# Nanobody design review: a Streptomyces sigma-70 region 4 protein

The target is an RNA polymerase sigma-70 region 4 domain-containing protein from Streptomyces.

Target sequence, possibly a single domain of the protein: MATQDDVKKIRKDYDEALAGAEVARAKALAQAADQMPQKDIIEATGYSRETVRRIIIEGRKLLATEG

Starting nanobody, numbered sequentially along the chain: QVQLQESGGGLVQAGGSLRLSCAASGRTASLVIMGWFRQAPGKEREFVAAISWLSGRTYDADSVKGRFAISRDNAKNTVYLQMNSLKPEDTAVYYCAAKKPATRFYSAEGYDYWGQGTQVTVSS

Modelled complex:
Amino acid sequence: MATQDDVKKIRKDYDEALAGAEVARAKALAQAADQMPQKDIIEATGYSRETVRRIIIEGRKLLATEG
Amino acid sequence: QVQLQESGGGLVQAGGSLRLSCAASGRTASLVIMGWFRQAPGKEREFVAAISWLSGRTYDADSVKGRFAISRDNAKNTVYLQMNSLKPEDTAVYYCAAKKPATRFYSAEGYDYWGQGTQVTVSS
Repeated sequence: MATQDDVKKIRKDYDEALAGAEVARAKALAQAADQMPQKDIIEATGYSRETVRRIIIEGRKLLATEG
Repeated sequence: QVQLQESGGGLVQAGGSLRLSCAASGRTASLVIMGWFRQAPGKEREFVAAISWLSGRTYDADSVKGRFAISRDNAKNTVYLQMNSLKPEDTAVYYCAAKKPATRFYSAEGYDYWGQGTQVTVSS
């Protein structure tokens, strides 16, 4: 039988999965930016120019610390 | 190597407010999540709040929701915990923590770096 704790865990698992997906997206878009102009990334994703710029910067930071 | 230093703890009466600070130094570019945990005598270290450097999204424990707010000053590599409407139950050592991967940030086991802690004491 489901409990309140079970439901709280669903929310926490979702929060953590989203945060992980944001890291993966940042790295992947940064890698894509090495191979195509940011204009093409903006068009393909539908994200705003500022969103793409910010994500690529953060992804590059993350990749540099992995090397 | 990341170093974390907490400040802002102290003694405060119930209903009062405090603001904790945690300054990060060293190889901070890899950090994704920073957060606060607390530990009362005889209890396990418990999650209080976290903030994502990537999204700016914040996360709060149910026990402090509506009373505490985590925030970040990008220019200073510092996170803050604003604590309002303090209760004697909030008395604890508060620890700043940071991690590289964004996963598993609700539990202490997921954090790579810890500060030394700052005491918060709330008198009735």

All structures and outcomes here are computed predictions, with no experiment to confirm them.

## 1. L54R and F105I

In the binder's CDR2 loop, L54 rests against target V23, E58 and L62 and has a backbone hydrogen bond with target R54. In CDR3, F105 covers target D15, E16 and A19.

The pair is predicted to be severely damaging, and no reliable bound structure emerges. Burying a charge at 54 or removing the ring at 105 could each be responsible.

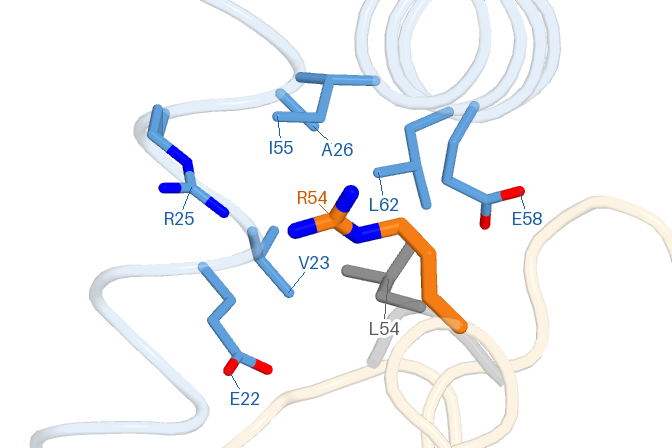
L54R near target E22, V23, E58 and L62, with the old side chain gray, the new one orange and target residues blue. Here and below, any dashes link polar atoms that lie close in one sampled model; the discussion ignores those that don't recur across predictions.

## 2. S55A and Y59D

Binder S55 hydrogen-bonds to target E22, while binder Y59 lies against target D15.

These changes are predicted to be highly damaging, leaving the binder's placement uncertain. Alanine lacks the bonding hydroxyl, and aspartate would bring a negative charge toward target D15, so both are plausible causes.

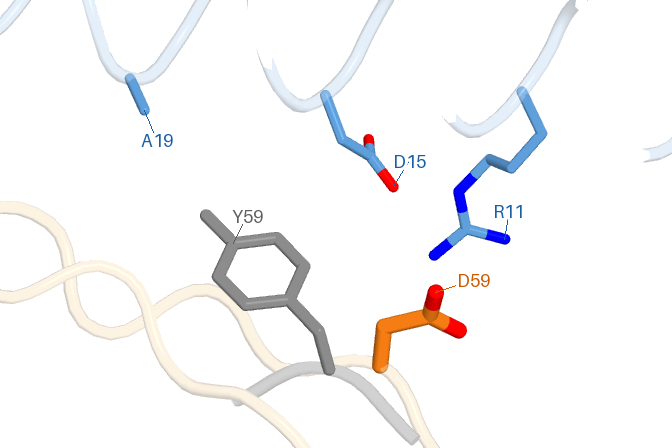
Y59D with target R11, D15 and A19.

## 3. S55I and Y59P

The same binder positions change, again replacing the serine bonded to target E22 and the tyrosine beside target D15.

The prediction is strongly damaging, with no dependable complex. Isoleucine cannot replace the hydroxyl's hydrogen bond, and proline may distort the strand leaving CDR2. The starting design remains the running best.

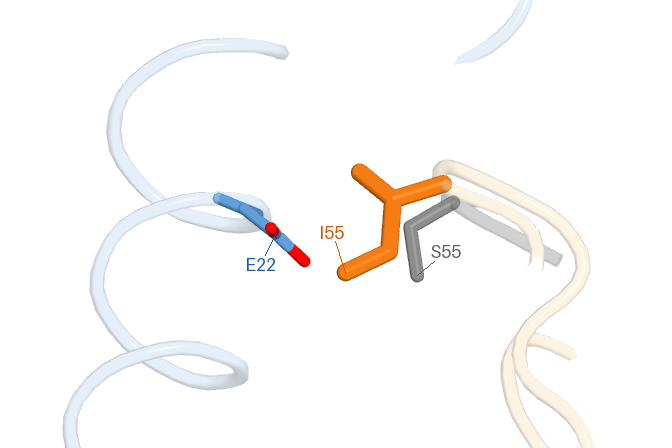
S55I beside target E22.

## 4. A102G

This change removes the methyl group of binder A102, a CDR3 residue that touches target A19.

It is predicted to be advantageous and enters the running best. G102 makes no lasting contact itself, but binder V32 now reaches target L62, binder P101 meets target V23, and binder R104 meets target E16. The smaller, more flexible glycine probably lets neighboring residues settle against the helices.

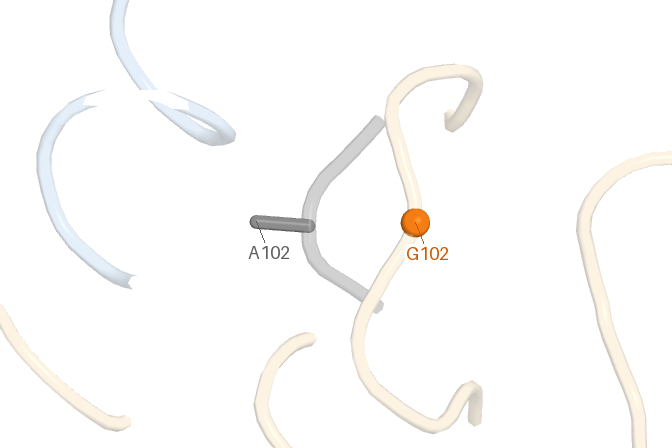
A102G, with the old binder laid onto the new pose and no target residue close enough to draw.

## 5. S52T and W53R

In CDR2, binder S52 only grazes target E22, and binder W53 has no consistent partner.

Together the changes are predicted to be advantageous, and both are carried forward. Binder R53 forms a salt bridge with target E58, despite the positive target K61 nearby. Binder T52 brushes target A19 and E22, and binder L54 picks up contact with target E58. The salt bridge is an appealing explanation, though neither change is tested alone.

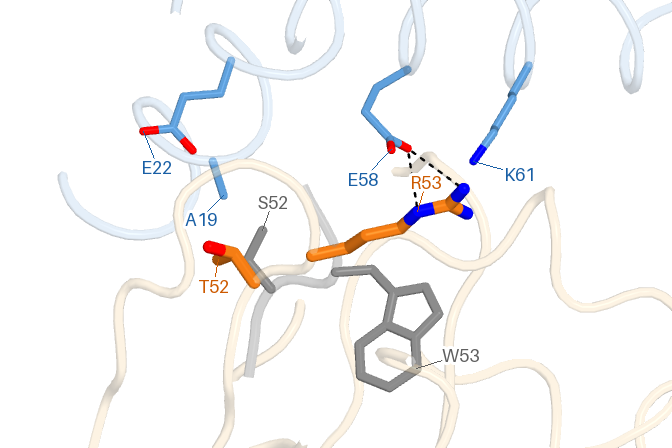
W53R and S52T with target A19, E22, E58 and K61.

## 6. A29M and L54R

Binder A29, in CDR1, skims target L62 and T65. Binder L54 currently sits against target E22, V23 and E58.

A severely damaging result is predicted, and the binder cannot be placed with confidence. L54R also appears in variant 1, which suggests that this site disfavors a long charged side chain despite the nearby glutamates. A29M may contribute too.

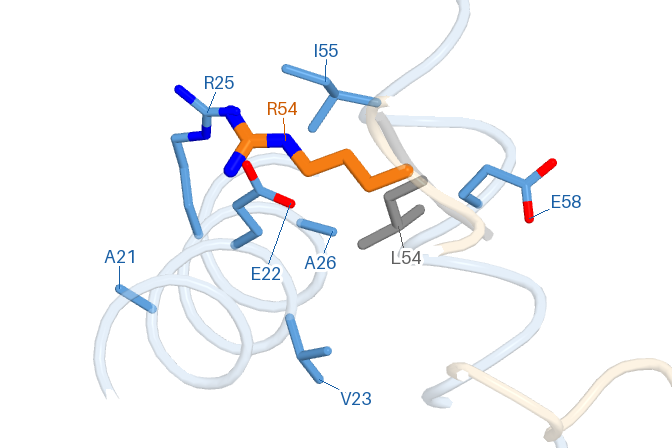
L54R laid onto the earlier design's pose, near target E22, V23, A26 and E58.

## 7. L54I, S55D and R104K

Binder L54 contacts target E22, V23 and E58, binder S55 hydrogen-bonds to target E22, and binder R104 leans on target E16.

The combination is predicted to be advantageous and becomes the running best. Binder I54 lies against target E22 and E58, with backbone hydrogen bonds to target E22 and R54. Binder D55 gains a salt bridge to target R25 and has a backbone hydrogen bond with target E22, which also bonds to binder T52. Binder K104 retains the contact with target E16.

This polar network may outweigh the repulsion between binder D55 and target E22, but the benefit cannot be assigned to one change.

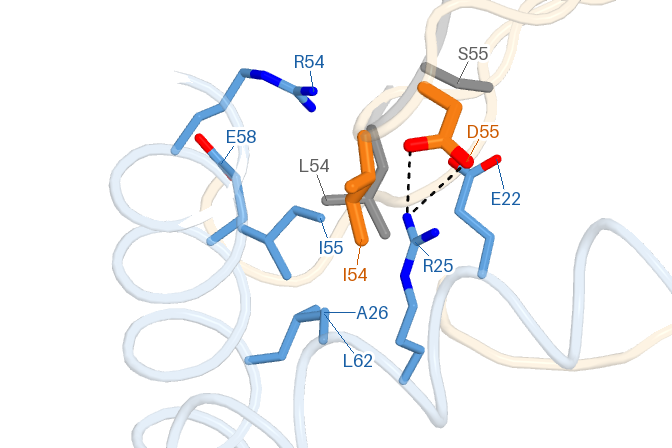
L54I and S55D among target E22, R25, R54 and E58.

## 8. R53W and F105Y

Binder R53 pairs with target E58, and binder F105 lies across target D15, E16 and A19.

This variant is predicted to be very damaging and yields no trustworthy structure. It removes a salt bridge, but earlier designs dock with tryptophan at 53, so suspicion also falls on the added hydroxyl at 105.

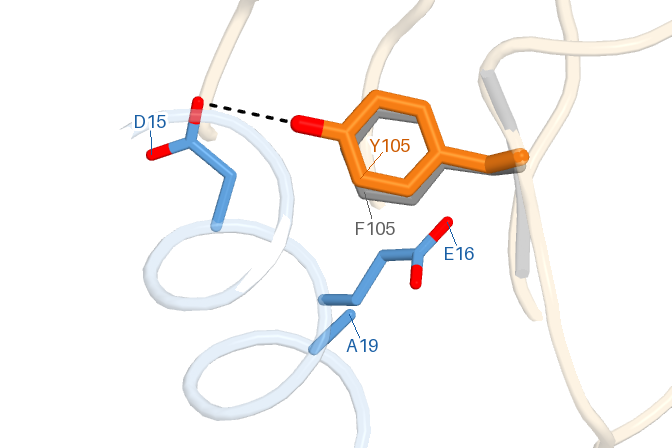
F105Y with target D15, E16 and A19.

## 9. V32I and I54L

Binder V32, in CDR1, touches target V23 and L62. Binder I54 rests on target E22 and E58.

The two conservative changes are predicted to be damaging. Binder I32 keeps the same partners, while binder L54 adds target V23 and A26 but loses the backbone hydrogen bond to target E22. Binder R57 also leaves target L18, and binder D62 loses a salt bridge with target R11. Small differences in shape may shift the wider interface.

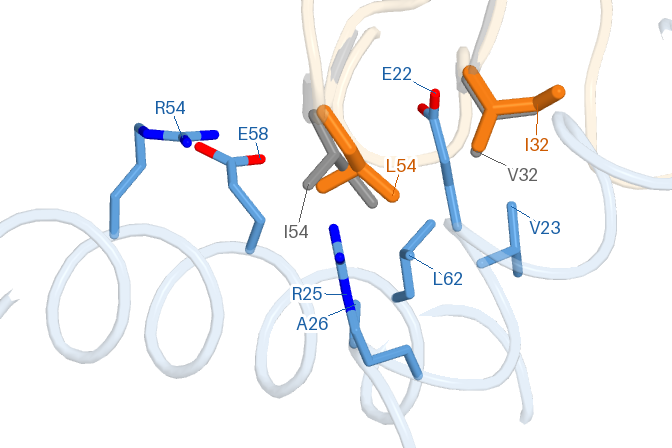
I54L and V32I near target E22, V23, A26, E58 and L62.

## 10. R57K and F105Y

Binder R57, in CDR2, lies against target L18, and binder F105 against target D15, E16 and A19.

The outcome is predicted to be severely damaging, with no well-defined complex. F105Y is shared with variant 8, making it the likelier cause, perhaps because the site has no room for a hydroxyl. An effect of R57K cannot be excluded.

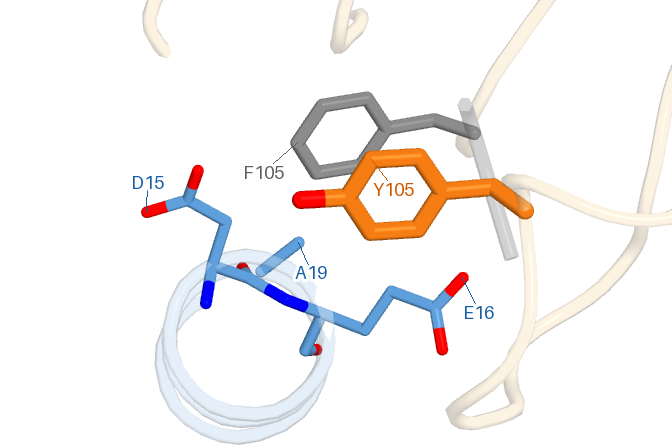
F105Y beside target D15, E16 and A19.

## 11. R53A and Y106N

Binder R53 supplies a salt bridge to target E58. In CDR3, Y106 spans target K12, D15 and E16, hydrogen-bonding to D15 and, through the backbone, to E16.

Replacing both is predicted to be highly damaging, and no convincing arrangement is found. The shorter side chains probably give up useful interactions in both loops at once.

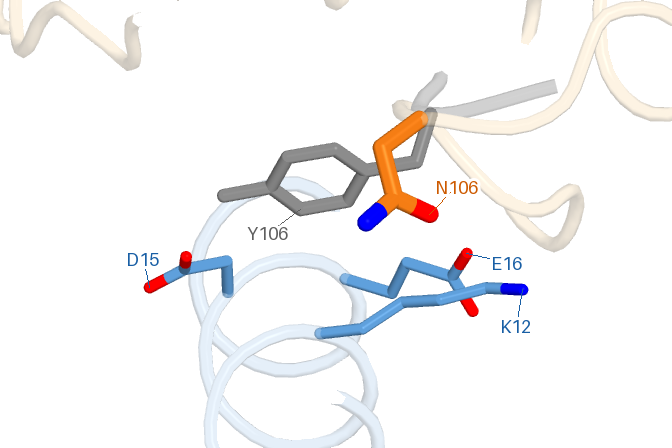
Y106N with target K12, D15 and E16.

## 12. K99I and P101S

Both changes fall in CDR3, where binder K99 has no persistent target contact and binder P101 touches target V23.

The pair is predicted to be advantageous and joins the running best. Neither new residue holds a target contact. Instead, binder I54 reaches target A26, framework K76 forms a salt bridge with target E58, and binder T103 hydrogen-bonds to the backbone of target E16. Binder I54 gives up its backbone bond to target E22. The benefit seems indirect, possibly through a reshaped CDR3.

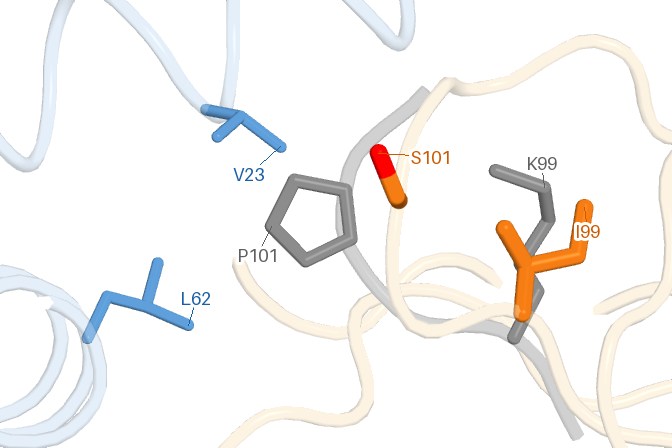
P101S and K99I with target V23 and L62.

## 13. F105W

A larger aromatic ring replaces binder F105, which covers target D15, E16 and A19.

On its own, this change is predicted to be severely damaging. W105 keeps target D15 and E16 but loses A19. Binder I54 regains its backbone bond to target E22, yet binder Y106 loses its hydrogen bond to target D15, and binder R57 and K76 part from target L18 and E58, respectively. Tryptophan appears to fit poorly and unsettle the surrounding interface.

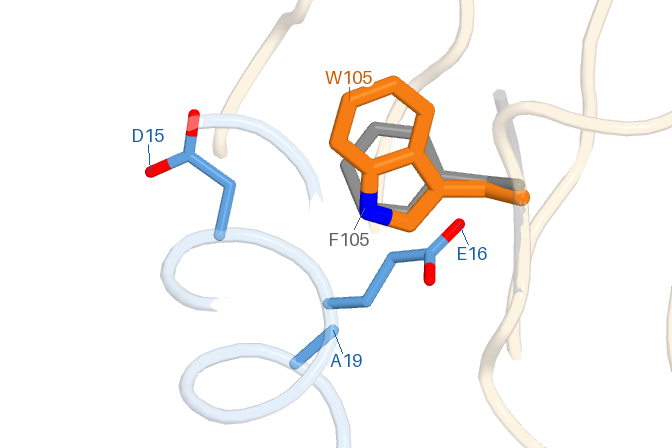
F105W against target D15, E16 and A19.

## 14. V32M and F105R

Binder V32 meets the nonpolar target residues V23 and L62, while binder F105 sits over target D15, E16 and A19.

This pair is predicted to be strongly damaging, leaving no reliable contacts to inspect. Arginine might seem suited to the acidic neighbors, but every replacement at 105 is consistent with a need for phenylalanine's shape and nonpolar surface. Methionine's share is unknown.

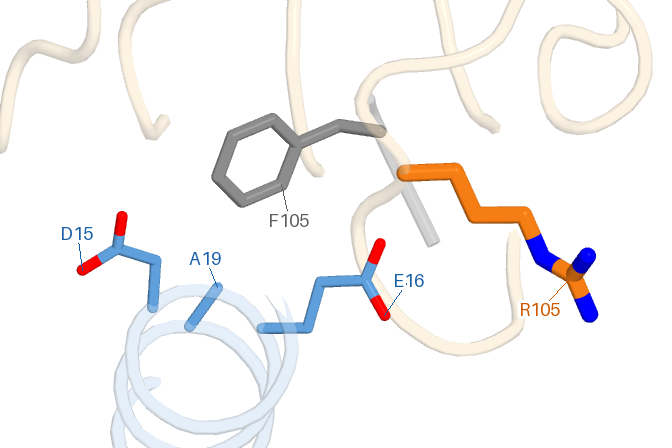
F105R near target D15, E16 and A19.

## 15. E109K

This change reverses the charge of binder E109, a CDR3 residue without a regular target partner.

It is predicted to be tolerated, with essentially no difference, and is not carried forward. K109 also makes no lasting contact, which probably explains the indifference to charge.

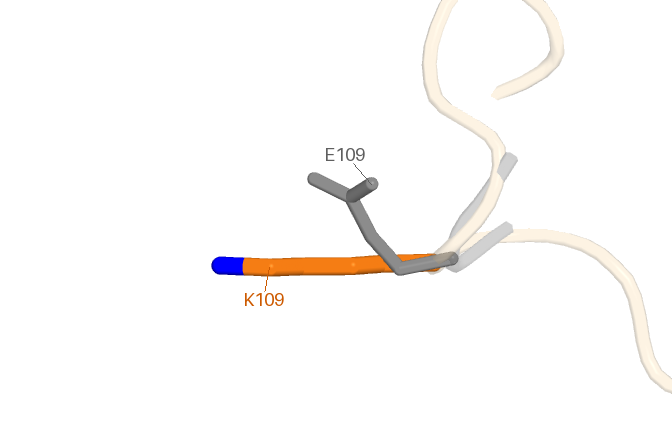
E109K, with no target residue near enough to show.

## 16. Y106E

Binder Y106 lies along target K12, D15 and E16 and hydrogen-bonds to D15.

Glutamate here is predicted to be damaging. It keeps contact with target K12 and the backbone bond to target E16, but sets a negative charge beside target D15. Binder R57 loses target L18 and a salt bridge to target E22, and binder K76 loses its bridge to target E58. Repulsion and the missing ring likely both matter.

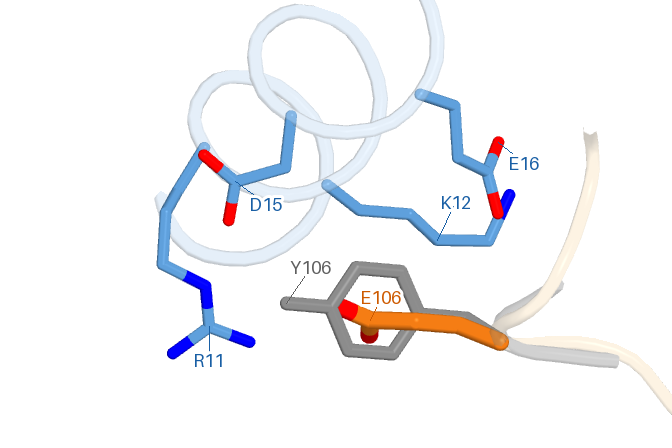
Y106E with target R11, K12, D15 and E16.

## 17. I33L

Binder I33, in CDR1, makes only glancing contact with target A19.

Leucine is predicted to be tolerated without gain, so the running best keeps isoleucine. L33 has no stable target contact, and binder R57 slips away from target L18. Neither contact appears decisive.

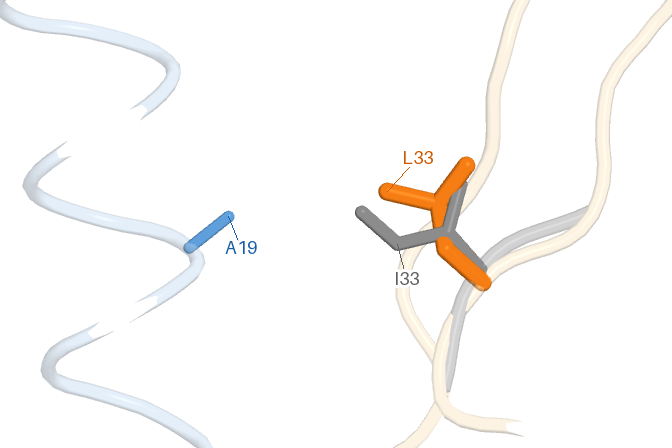
I33L near target A19.

## 18. I54L and D55S

Both binder positions return to their starting residues. Binder I54 contacts target E22, A26 and E58 and has a backbone bond with target R54, while binder D55 engages target E22 and R25.

The reversal is predicted to be damaging. Binder L54 touches target E22, V23 and E58, and binder S55 hydrogen-bonds to target E22, but the links to target R25 and R54 disappear. Binder T52 also loses its bond to target E22, and binder F105 leaves target A19. Alongside variant 9, this suggests a preference for isoleucine at 54, although neither variant isolates it.

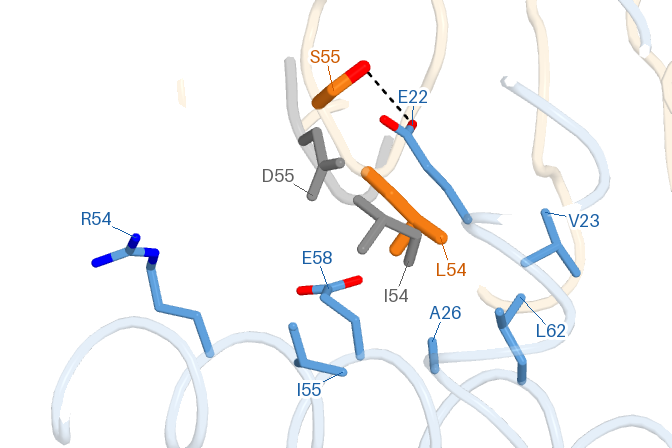
I54L and D55S among target E22, V23, A26, R54 and E58.

## 19. V32Y

Tyrosine replaces the compact binder V32, which rests against target V23 and L62.

The change is predicted to be damaging. Y32 retains only target V23. Binder R53 loses target L62 and approaches the like-charged target K61, while binder R57 leaves target L18. Binder I54 trades contact with target A26 for a backbone bond to target E22. The bulky ring may displace the neighboring CDR2.

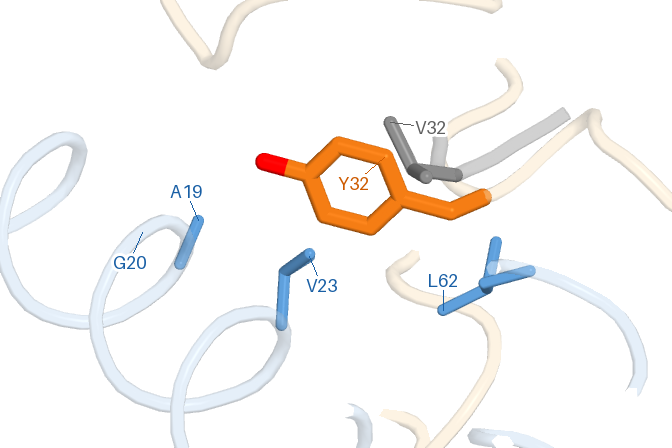
V32Y with target A19, G20, V23 and L62.

## The resulting design and what the target favors

The best design overall is variant 12: QVQLQESGGGLVQAGGSLRLSCAASGRTASLVIMGWFRQAPGKEREFVAAITRIDGRTYDADSVKGRFAISRDNAKNTVYLQMNSLKPEDTAVYYCAAIKSGTKFYSAEGYDYWGQGTQVTVSS

It carries S52T, W53R, L54I, S55D, K99I, P101S, A102G and R104K, which together are predicted to be highly advantageous relative to the start.

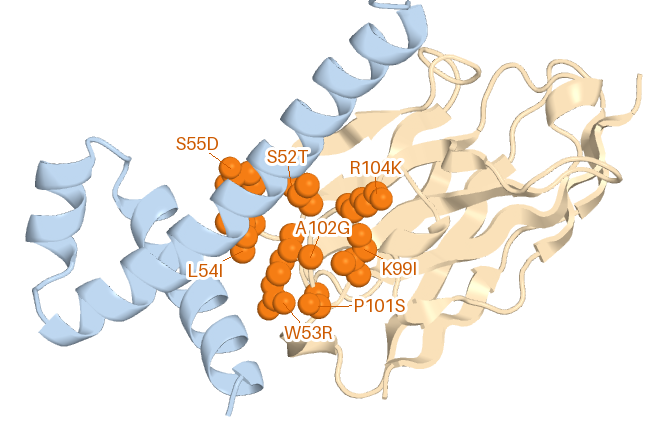
The whole final complex, with the target pale blue, the binder pale orange and side chains that differ from the start as orange spheres.

In CDR3, the predictions favor phenylalanine at 105, over target D15, E16 and A19, and tyrosine at 106, hydrogen-bonded to target D15. They also favor glycine at 102, the only beneficial change tested alone. Binder I99 and S101 are favored as a pair, apparently helping binder T103 settle against the target helix.

In CDR2, the preferred combination is T52 bonding to target E22, positive R53 facing target E58, branched nonpolar I54 beside target A26, and negative D55 facing target R25. These arrive in groups, so their individual worth is uncertain. A compact valine at binder position 32 suits target V23 and L62, and binder Y59 is prudent to retain against target D15.

The predictions argue against replacing binder F105, even with another aromatic residue, and against an acid at 106 or a large ring at 32. Arginine at 54 and nonpolar residues at 55 also look unfavorable, though only paired changes support this. Binder positions 33 and 109 appear more forgiving, each accepting the one substitution tried.